User: The target is the anion-transporting ATPase-like domain-containing protein from an Aquihabitans species, possibly just one domain of it: MLELLADPERCQVVLVTLPEETPVNELVETAFQLEDRVGVSLGPVVVNGCYPELVGLEADPAAAAESAGTSLRAGEADALTAAATFRRERMALQREQLGRLADALPLPQLRLPYLFDAELGPDQLDLLAAALLDGVGALDPA

The starting binder is a nanobody: QVQLQESGGGLVQPGGSLRLSCAASGTGSRLYTMGWYRQAPGKERELVASIGLRNRTNYAESVEGRFTISRDNVKNTLYLQMNSLKPEDTAMYYCRDKLYNSWGQGTQVTVSS

Predicted starting complex, target first:
Amino acid sequence: MLELLADPERCQVVLVTLPEETPVNELVETAFQLEDRVGVSLGPVVVNGCYPELVGLEADPAAAAESAGTSLRAGEADALTAAATFRRERMALQREQLGRLADALPLPQLRLPYLFDAELGPDQLDLLAAALLDGVGALDPA
Amino acid sequence: QVQLQESGGGLVQPGGSLRLSCAASGTGSRLYTMGWYRQAPGKERELVASIGLRNRTNYAESVEGRFTISRDNVKNTLYLQMNSLKPEDTAMYYCRDKLYNSWGQGTQVTVSS
């Protein structure tokens, strides 16, 4: 068993994490612990729960409503501003953590999208599988 | 918190050698991906060498072949062996833990006749 795990042509370990501080720390610490067990070959790192890029989050909600030919009710501009601020801050925190992961463990990252659905069904699993396959297809040939 | 302390700097003639050490202490003092950086007066801090998983190393072009990064996981100590030193290597040298972004206080290396 240990001989098989040590052979990079026969076996690679794929670690999975989230783009958050503690999960990133634990993944890197685990990678080094696996090195201590001698001969473990690590493949790409899967990073789950990555927010998709959204543009336009810095726009003024009232100006955006006017451009779209509509108007906002009382309190909607503030609510949209708060939601946009929250999303931008979450995306920035994820970018920081993905960068820290790359610095500490320079392995390829396979990024899976955050799914906003309440439950995961076959359609959601297909989305994750497609993202994984796209990530694998983008890897540099060894 | 990981605490990093560099030592081994000093004054040396061109062509000489020095060995820098960086001792890690405190909670979680295990060495993960580590780097040596340097900063000359008036310049930005630059990466000199790094060492990561499976002892994979990376070097700046200006030092490749002359400097060797290594670590001792028993002593939790990072090393930089600097050979064939040049005046251009004169700088403050810093040790960094790239996972936790912790820095040492630095050690001065001066290469002059």
């Amino acid at each position: 068993m240990l001989e098989l795990l040590a052979d990079p042509e026969r076996c690679q370990v794929v670690l999975v994490t989230l783009p958050e501080e503690t999960p990133v720390n634990e993944l890197v610490e685990t990678a080094f612990q696996l090195e201590d067990r001698v001969g473990v070959s690590l493949g790409p790192v899967v990073v789950n729960g990555c927010y998709p890029e959204l543009v336009g989050l810095e726009a003024d909600p009232a100006a955006a409503a006017e451009s779209a030919g509509t108007s906002l009710r009382a309190g909607e501009a503030d609510a949209l501003t708060a939601a946009a601020t929250f999303r931008r801050e979450r995306m920035a925190l994820q970018r920081e953590q993905l960068g820290r992961l790359a610095d500490a463990l320079p392995l390829p990252q396979l990024r899976l999208p955050y799914l906003f659905d309440a439950e995961l069904g076959p359609d959601q699993l297909d989305l994750l599988a497609a993202a994984l396959l796209d990530g694998v297809g983008a890897l540099d040939p060894a | 918190q990981v605490q990093l302390q560099e030592s081994g700097g000093g004054l040396v003639q061109p062509g000489g050698s020095l060995r820098l050490s960086c001792a890690a202490s405190g909670t979680g003092s295990r060495l993960y991906t580590m780097g040596w950086y340097r900063q000359a007066p008036g310049k930005e801090r630059e990466l000199v060498a790094s060492i990561g998983l499976r002892n994979r190393t990376n070097y700046a072009e200006s030092v490749e072949g002359r400097f060797t990064i290594s670590r001792d996981n028993v002593k939790n100590t990072l090393y930089l062996q600097m050979n064939s030193l040049k005046p251009e290597d004169t700088a403050m040298y810093y040790c960094r833990d790239k996972l936790y972004n912790s820095w040492g206080q630095g050690t001065q290396v001066t290469v002059s006749s």

Where do they meet?

Reply: The binder's three CDR loops face a mostly helical site. One target stretch supplies Asn25, Val28, Glu29, Phe32, Glu35 and Asp36, and another supplies Arg100, Asp103, Ala104 and Leu105. Numbering runs sequentially along each chain, without an antibody scheme. All structures and binding effects here are computed, and none has been tested experimentally. Each mutant is made from, and compared with, the best design so far, called the template.

User: Which way does tyrosine in place of Leu99, in CDR3, shift affinity?

Reply: Downward; predicted affinity drops sharply. Leu99 packs against target Val28 and Ala104, and its backbone hydrogen-bonds to target Arg100. With tyrosine, no reliable bound structure emerges, perhaps because the ring is too bulky for that space.

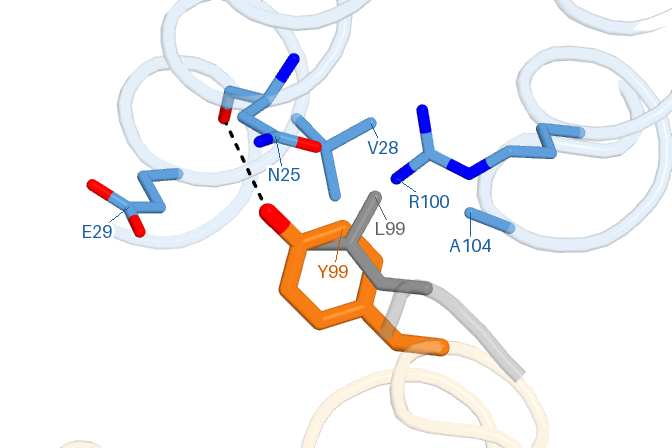
Tyrosine in place of Leu99 near target Val28, Arg100 and Ala104, with the old side chain gray, the new one orange and target residues blue. Only one of the repeated predictions is pictured each time, with dashes for its possible hydrogen bonds; some don't hold up in repeat predictions, and the text doesn't count them.

User: Take serine in place of Gly28 in CDR1, with phenylalanine in place of both Leu99 and Tyr100 in CDR3. Is that mutant a poorer binder?

Reply: Yes, it is predicted to be poorer, and its placement is uncertain. Gly28 has no stable contact, but binder Tyr100 rests against target Asn25 and hydrogen-bonds to Glu29. Phenylalanine lacks the hydroxyl for such a bond, though the accompanying edits could also be responsible.

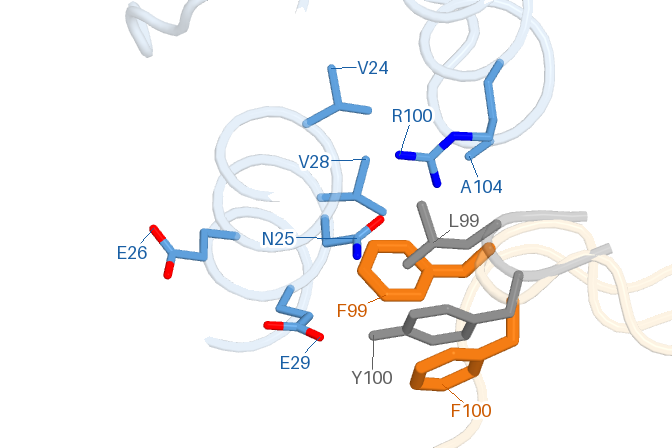
Phenylalanine in place of Leu99 and Tyr100, laid onto the template's pose near target Asn25, Val28 and Glu29.

User: Sum up proline in place of Leu31 and isoleucine in place of Thr33, both in CDR1, plus tyrosine in place of Leu53 in CDR2.

Reply: A predicted decline. Pro31 loses leucine's faint touch on target Phe32. Ile33 lies against target Phe32 and Ala104 but lacks threonine's hydrogen bond to the Ala104 backbone. Tyr53 hydrogen-bonds to target Glu35 and reaches Pro106 and Leu107, leaving target Ala31 and Leu42.

The whole binder shifts. Its Leu99 trades target Ala104 for Asn25, its Arg30 leaves Phe32, and its Arg54 loses a backbone hydrogen bond to Glu35. The new contacts apparently fail to repay the losses.

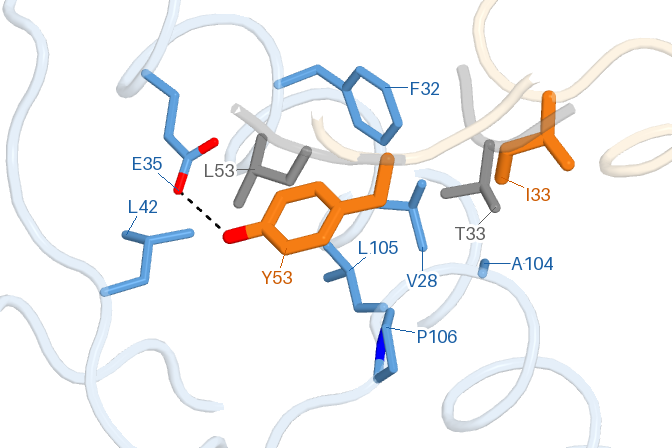
Tyrosine in place of Leu53 and isoleucine in place of Thr33, near target Phe32, Glu35 and Ala104.

User: Could phenylalanine in place of Lys98, in CDR3, give a tighter hold?

Reply: Yes, a tighter hold is predicted. Lysine packs against target Asp103 without forming a salt bridge. Phenylalanine keeps that contact and also covers Ala104, whose methyl group plausibly suits a nonpolar ring. This mutant becomes the template.

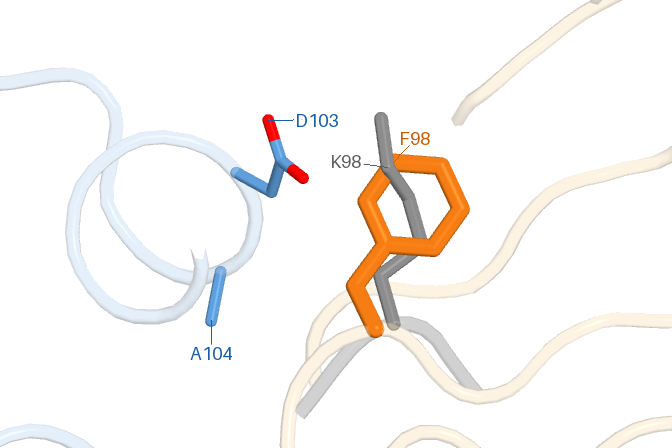
Phenylalanine in place of Lys98, beside target Asp103 and Ala104.

User: Should I expect isoleucine in place of both Leu31 and Thr33, with aspartate in place of Phe98, to leave binding intact or change it?

Reply: Expect a large change for the worse, with no dependable bound structure. Leu31 has no lasting contact in this template, but the other edits remove threonine's hydroxyl and the ring covering target Ala104. Aspartate may also repel target Asp103.

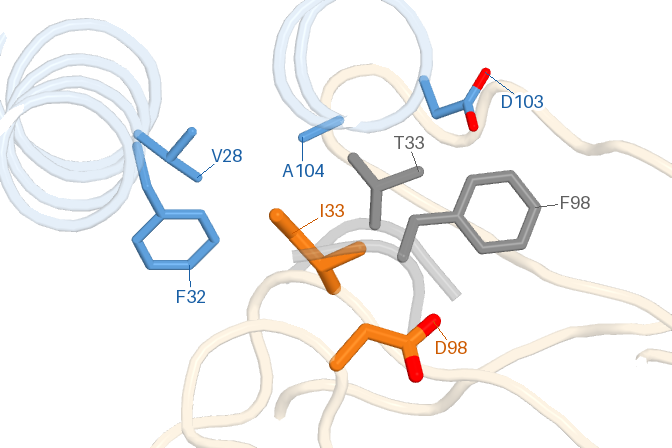
Isoleucine in place of Thr33 and aspartate in place of Phe98, near target Phe32, Asp103 and Ala104.

User: Predict the direction of affinity for isoleucine in place of Thr33 alone.

Reply: Steeply downward in the prediction, and the binder finds no convincing position. Threonine both touches target Ala104 and hydrogen-bonds to its backbone. Isoleucine is similarly branched but larger and entirely nonpolar, so the hydroxyl, the small size or both probably matter.

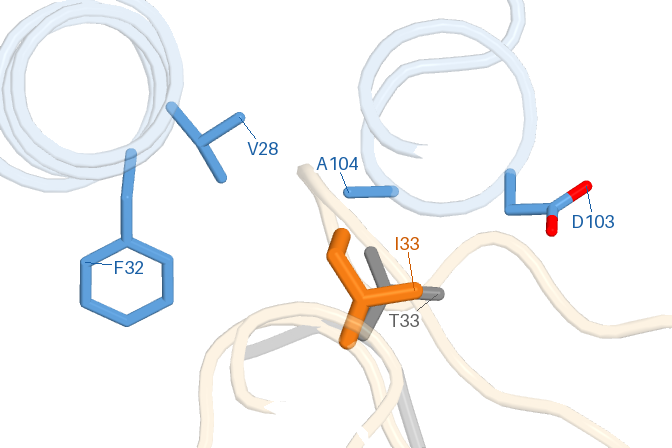
Isoleucine in place of Thr33, near target Phe32 and Ala104.

User: Is binding poorer with asparagine in place of Gly52 in CDR2, glutamate in place of Arg96 in CDR3, and leucine in place of Phe98?

Reply: Yes, far poorer by prediction, with no trustworthy complex. Gly52 grazes target Phe32 and may have little room for a side chain. Arg96 forms a salt bridge with target Asp103, which glutamate would tend to repel, and the ring at 98 is gone too. These effects cannot be separated.

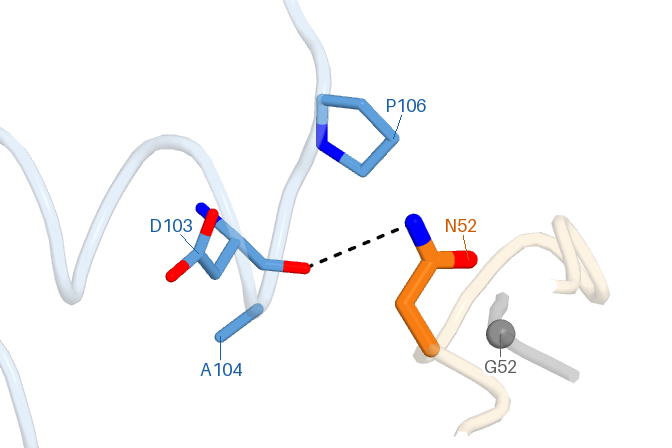
Asparagine in place of Gly52, with target Asp103, Ala104 and Pro106.

User: Briefly, what is the consequence of lysine in place of Arg96?

Reply: Essentially none is predicted. Lysine stays positive but makes no persistent target contact, so the salt bridge to Asp103 appears dispensable. The template keeps arginine.

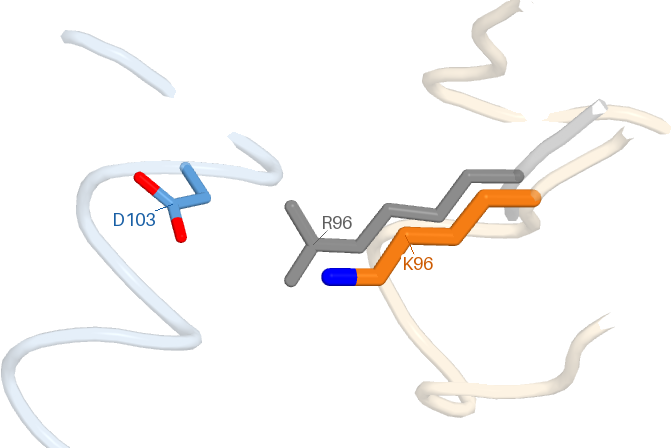
Lysine in place of Arg96, with target Asp103.

User: Could phenylalanine in place of both Gly28 and Leu99, with lysine in place of Phe98, tighten the hold?

Reply: No, the predicted hold is much looser, and the binding geometry is unresolved. Gly28 has no regular contact to lose. Lysine undoes the earlier gain at 98, while a ring at 99 may fit poorly between target Val28 and Ala104.

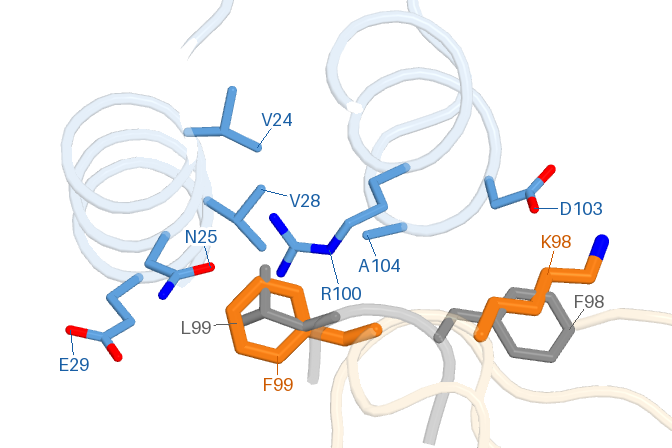
Phenylalanine in place of Leu99 and lysine in place of Phe98, near target Val28, Asp103 and Ala104.

User: Does lysine in place of Arg30, in CDR1, leave binding intact or change it?

Reply: It is expected to leave it intact. Arginine leans on target Phe32 and forms a salt bridge with Asp36. Lysine keeps only the bridge, suggesting that either positive residue serves. Arg30 stays in the template.

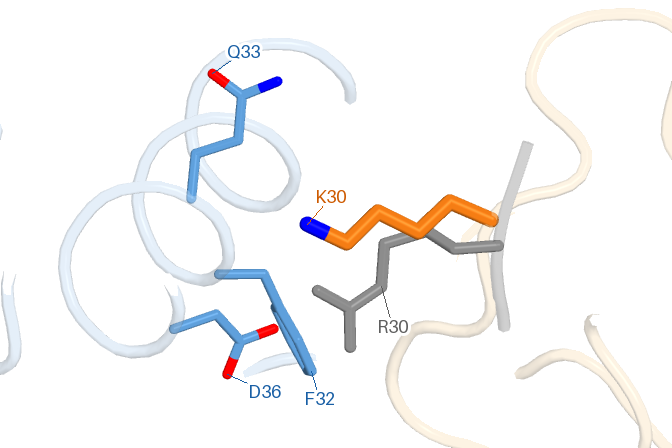
Lysine in place of Arg30, near target Phe32 and Asp36.

User: Where does glutamine in place of Phe98 send affinity?

Reply: Downward; predicted affinity falls. Glutamine hydrogen-bonds to the backbone of target Asp103 but gives up the ring's packing on Asp103 and Ala104. Covering that surface seems worth more than the polar bond.

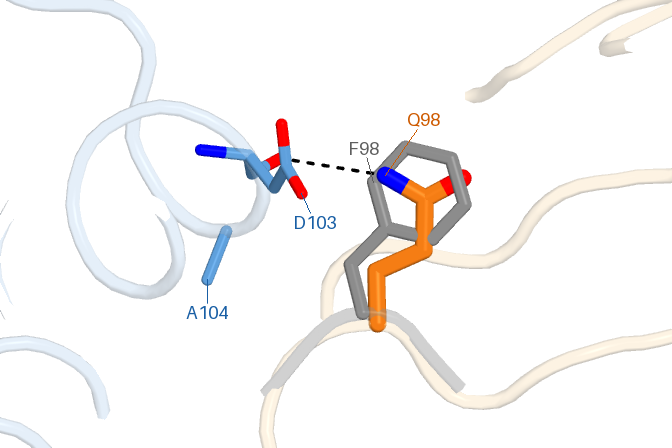
Glutamine in place of Phe98, beside target Asp103 and Ala104.

User: Is a mutant with valine in place of Thr33, glycine in place of Arg54 in CDR2, and leucine in place of Phe98 poorer than the template?

Reply: Yes, it is modeled as far poorer, without a settled position. Valine matches threonine's size, but its side chain cannot hydrogen-bond to target Ala104. In the template, Arg54 holds target Glu35 through packing, a salt bridge and a backbone hydrogen bond, and glycine has no side chain to offer. With Phe98 also replaced, no single cause stands out.

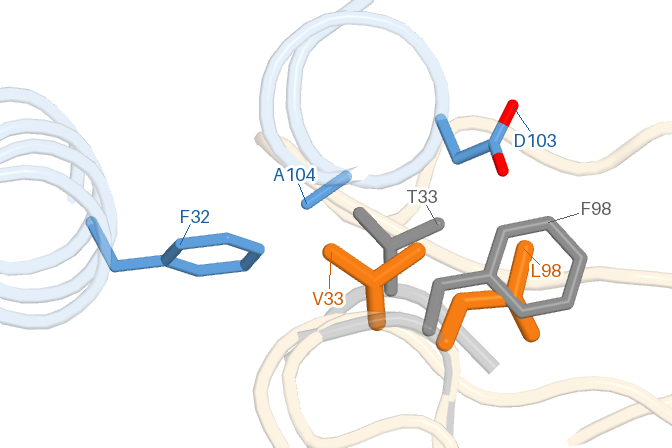
Valine in place of Thr33 and leucine in place of Phe98, near target Phe32, Asp103 and Ala104.

User: Give a short verdict on lysine in place of both Asn58, in CDR2, and Phe98, with tyrosine in place of Leu99.

Reply: A steep predicted decline, with no credible complex. Asn58 makes no consistent contact. The other edits probably disturb packing on target Val28 and Ala104, and each has already compared unfavorably on its own with the residue it replaces.

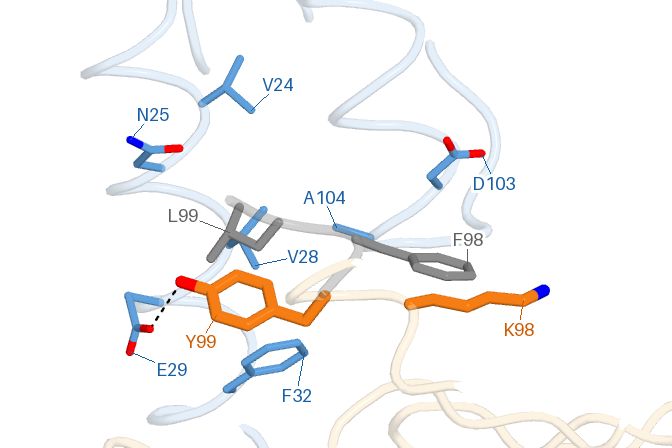
Tyrosine in place of Leu99 and lysine in place of Phe98, near target Val28, Asp103 and Ala104.

User: Could tryptophan in place of Phe98 grip more tightly?

Reply: No, a looser grip is predicted. Tryptophan still meets target Asp103 but loses Ala104, while binder Leu99 picks up target Asn25. The larger ring presumably sits differently. Like lysine and glutamine, it misses the alanine that phenylalanine covers.

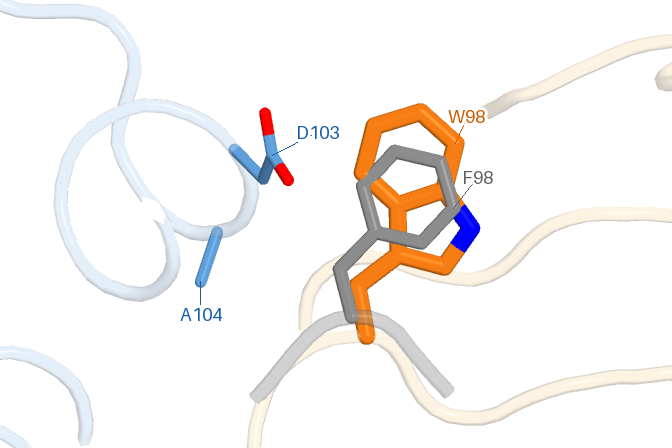
Tryptophan in place of Phe98, beside target Asp103 and Ala104.

User: Should tyrosine in place of Gly52, serine in place of Arg54 and lysine in place of Tyr100 preserve binding or change it?

Reply: They are predicted to change it greatly for the worse, leaving the placement in doubt. Tyrosine may crowd position 52, serine cannot form a salt bridge with target Glu35, and lysine removes the ring lying against target Asn25. Any of these could contribute.

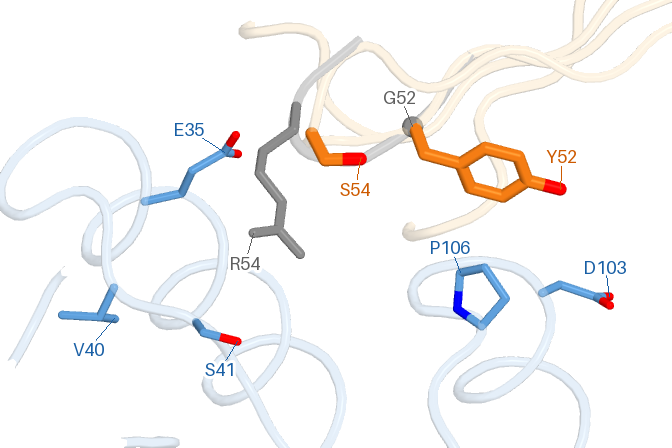
Serine in place of Arg54 and tyrosine in place of Gly52, laid onto the template's pose near target Glu35, Val40 and Pro106.

User: Which way does affinity move with phenylalanine in place of Leu99 alone?

Reply: Downward; predicted affinity drops a long way. The ring keeps target Val28 and reaches Asn25 and Glu29, but loses Ala104 and the backbone hydrogen bond to target Arg100. Binder Tyr100 also loses its hydrogen bond to Glu29. Leucine seems to span the two target stretches in a way neither aromatic replacement can.

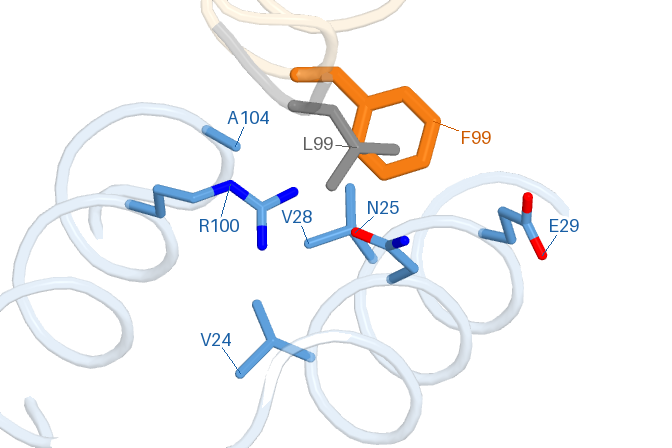
Phenylalanine in place of Leu99, near target Asn25, Val28, Glu29 and Ala104.

User: Is binding poorer with arginine in place of Leu53, lysine in place of Arg54 and isoleucine in place of Arg56, all in CDR2?

Reply: No, it is predicted to be better. In the template, Leu53 packs against target Phe32, Glu35 and Leu105. Arg53 keeps Phe32, trades Leu105 for Leu107 and forms a salt bridge with Glu35. Lys54 still touches Glu35 but loses arginine's bridge and backbone hydrogen bond. Position 56 has no stable contact either way.

The bridge thus moves to position 53, where arginine's long chain can also cover nonpolar surface. That may explain the gain, but none of these edits is isolated. All are carried forward.

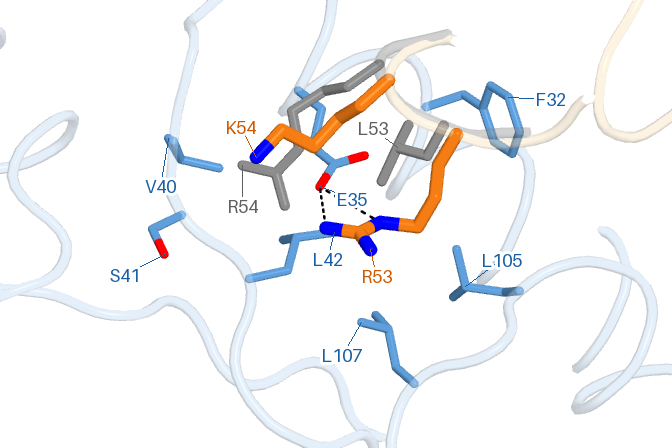
Arginine in place of Leu53 and lysine in place of Arg54, near target Phe32, Glu35 and Leu107.

User: Which design is best overall?

Reply: That mutant, carrying Arg53, Lys54, Ile56 and Phe98. It is predicted to bind far better than the starting nanobody, although confidence in its interface is only moderate. Its sequence is: QVQLQESGGGLVQPGGSLRLSCAASGTGSRLYTMGWYRQAPGKERELVASIGRKNITNYAESVEGRFTISRDNVKNTLYLQMNSLKPEDTAMYYCRDFLYNSWGQGTQVTVSS

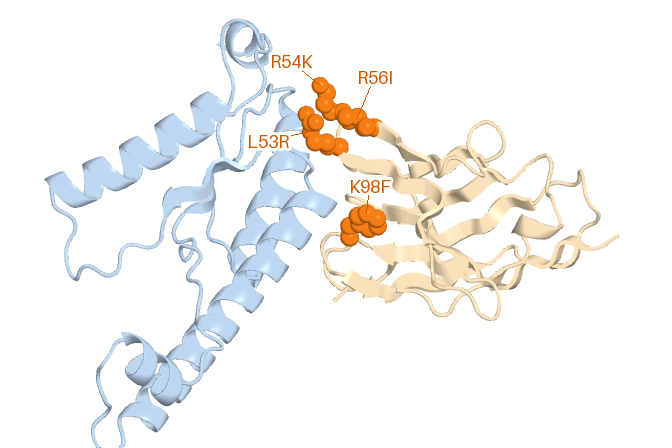
The final complex, with the target pale blue, the binder pale orange and side chains that differ from the start as orange spheres.

User: What does this target want from a binder?

Reply: The predictions favor closely sized side chains around target Ala104. On the binder, that means threonine at 33 to hydrogen-bond to its backbone, phenylalanine at 98 to cover it and Asp103, and leucine at 99 to reach across to Val28.

They also favor positive residues facing the target's acidic ones: arginine or lysine at 30 for Asp36, and the Arg53 and Lys54 pair, modeled together with Ile56, for Glu35. Binder Tyr32 rests on target Glu29 and Phe32, and binder Tyr100 meets Asn25 and Glu29, though neither is varied alone. The salt bridge from binder position 96 looks optional.

They argue against aromatic rings at 99, isoleucine at 33, and lysine, glutamine or tryptophan at 98. Side chains at 52, small residues at 54 and acidic residues near target Asp103 are also suspect, but that evidence comes only from combined edits.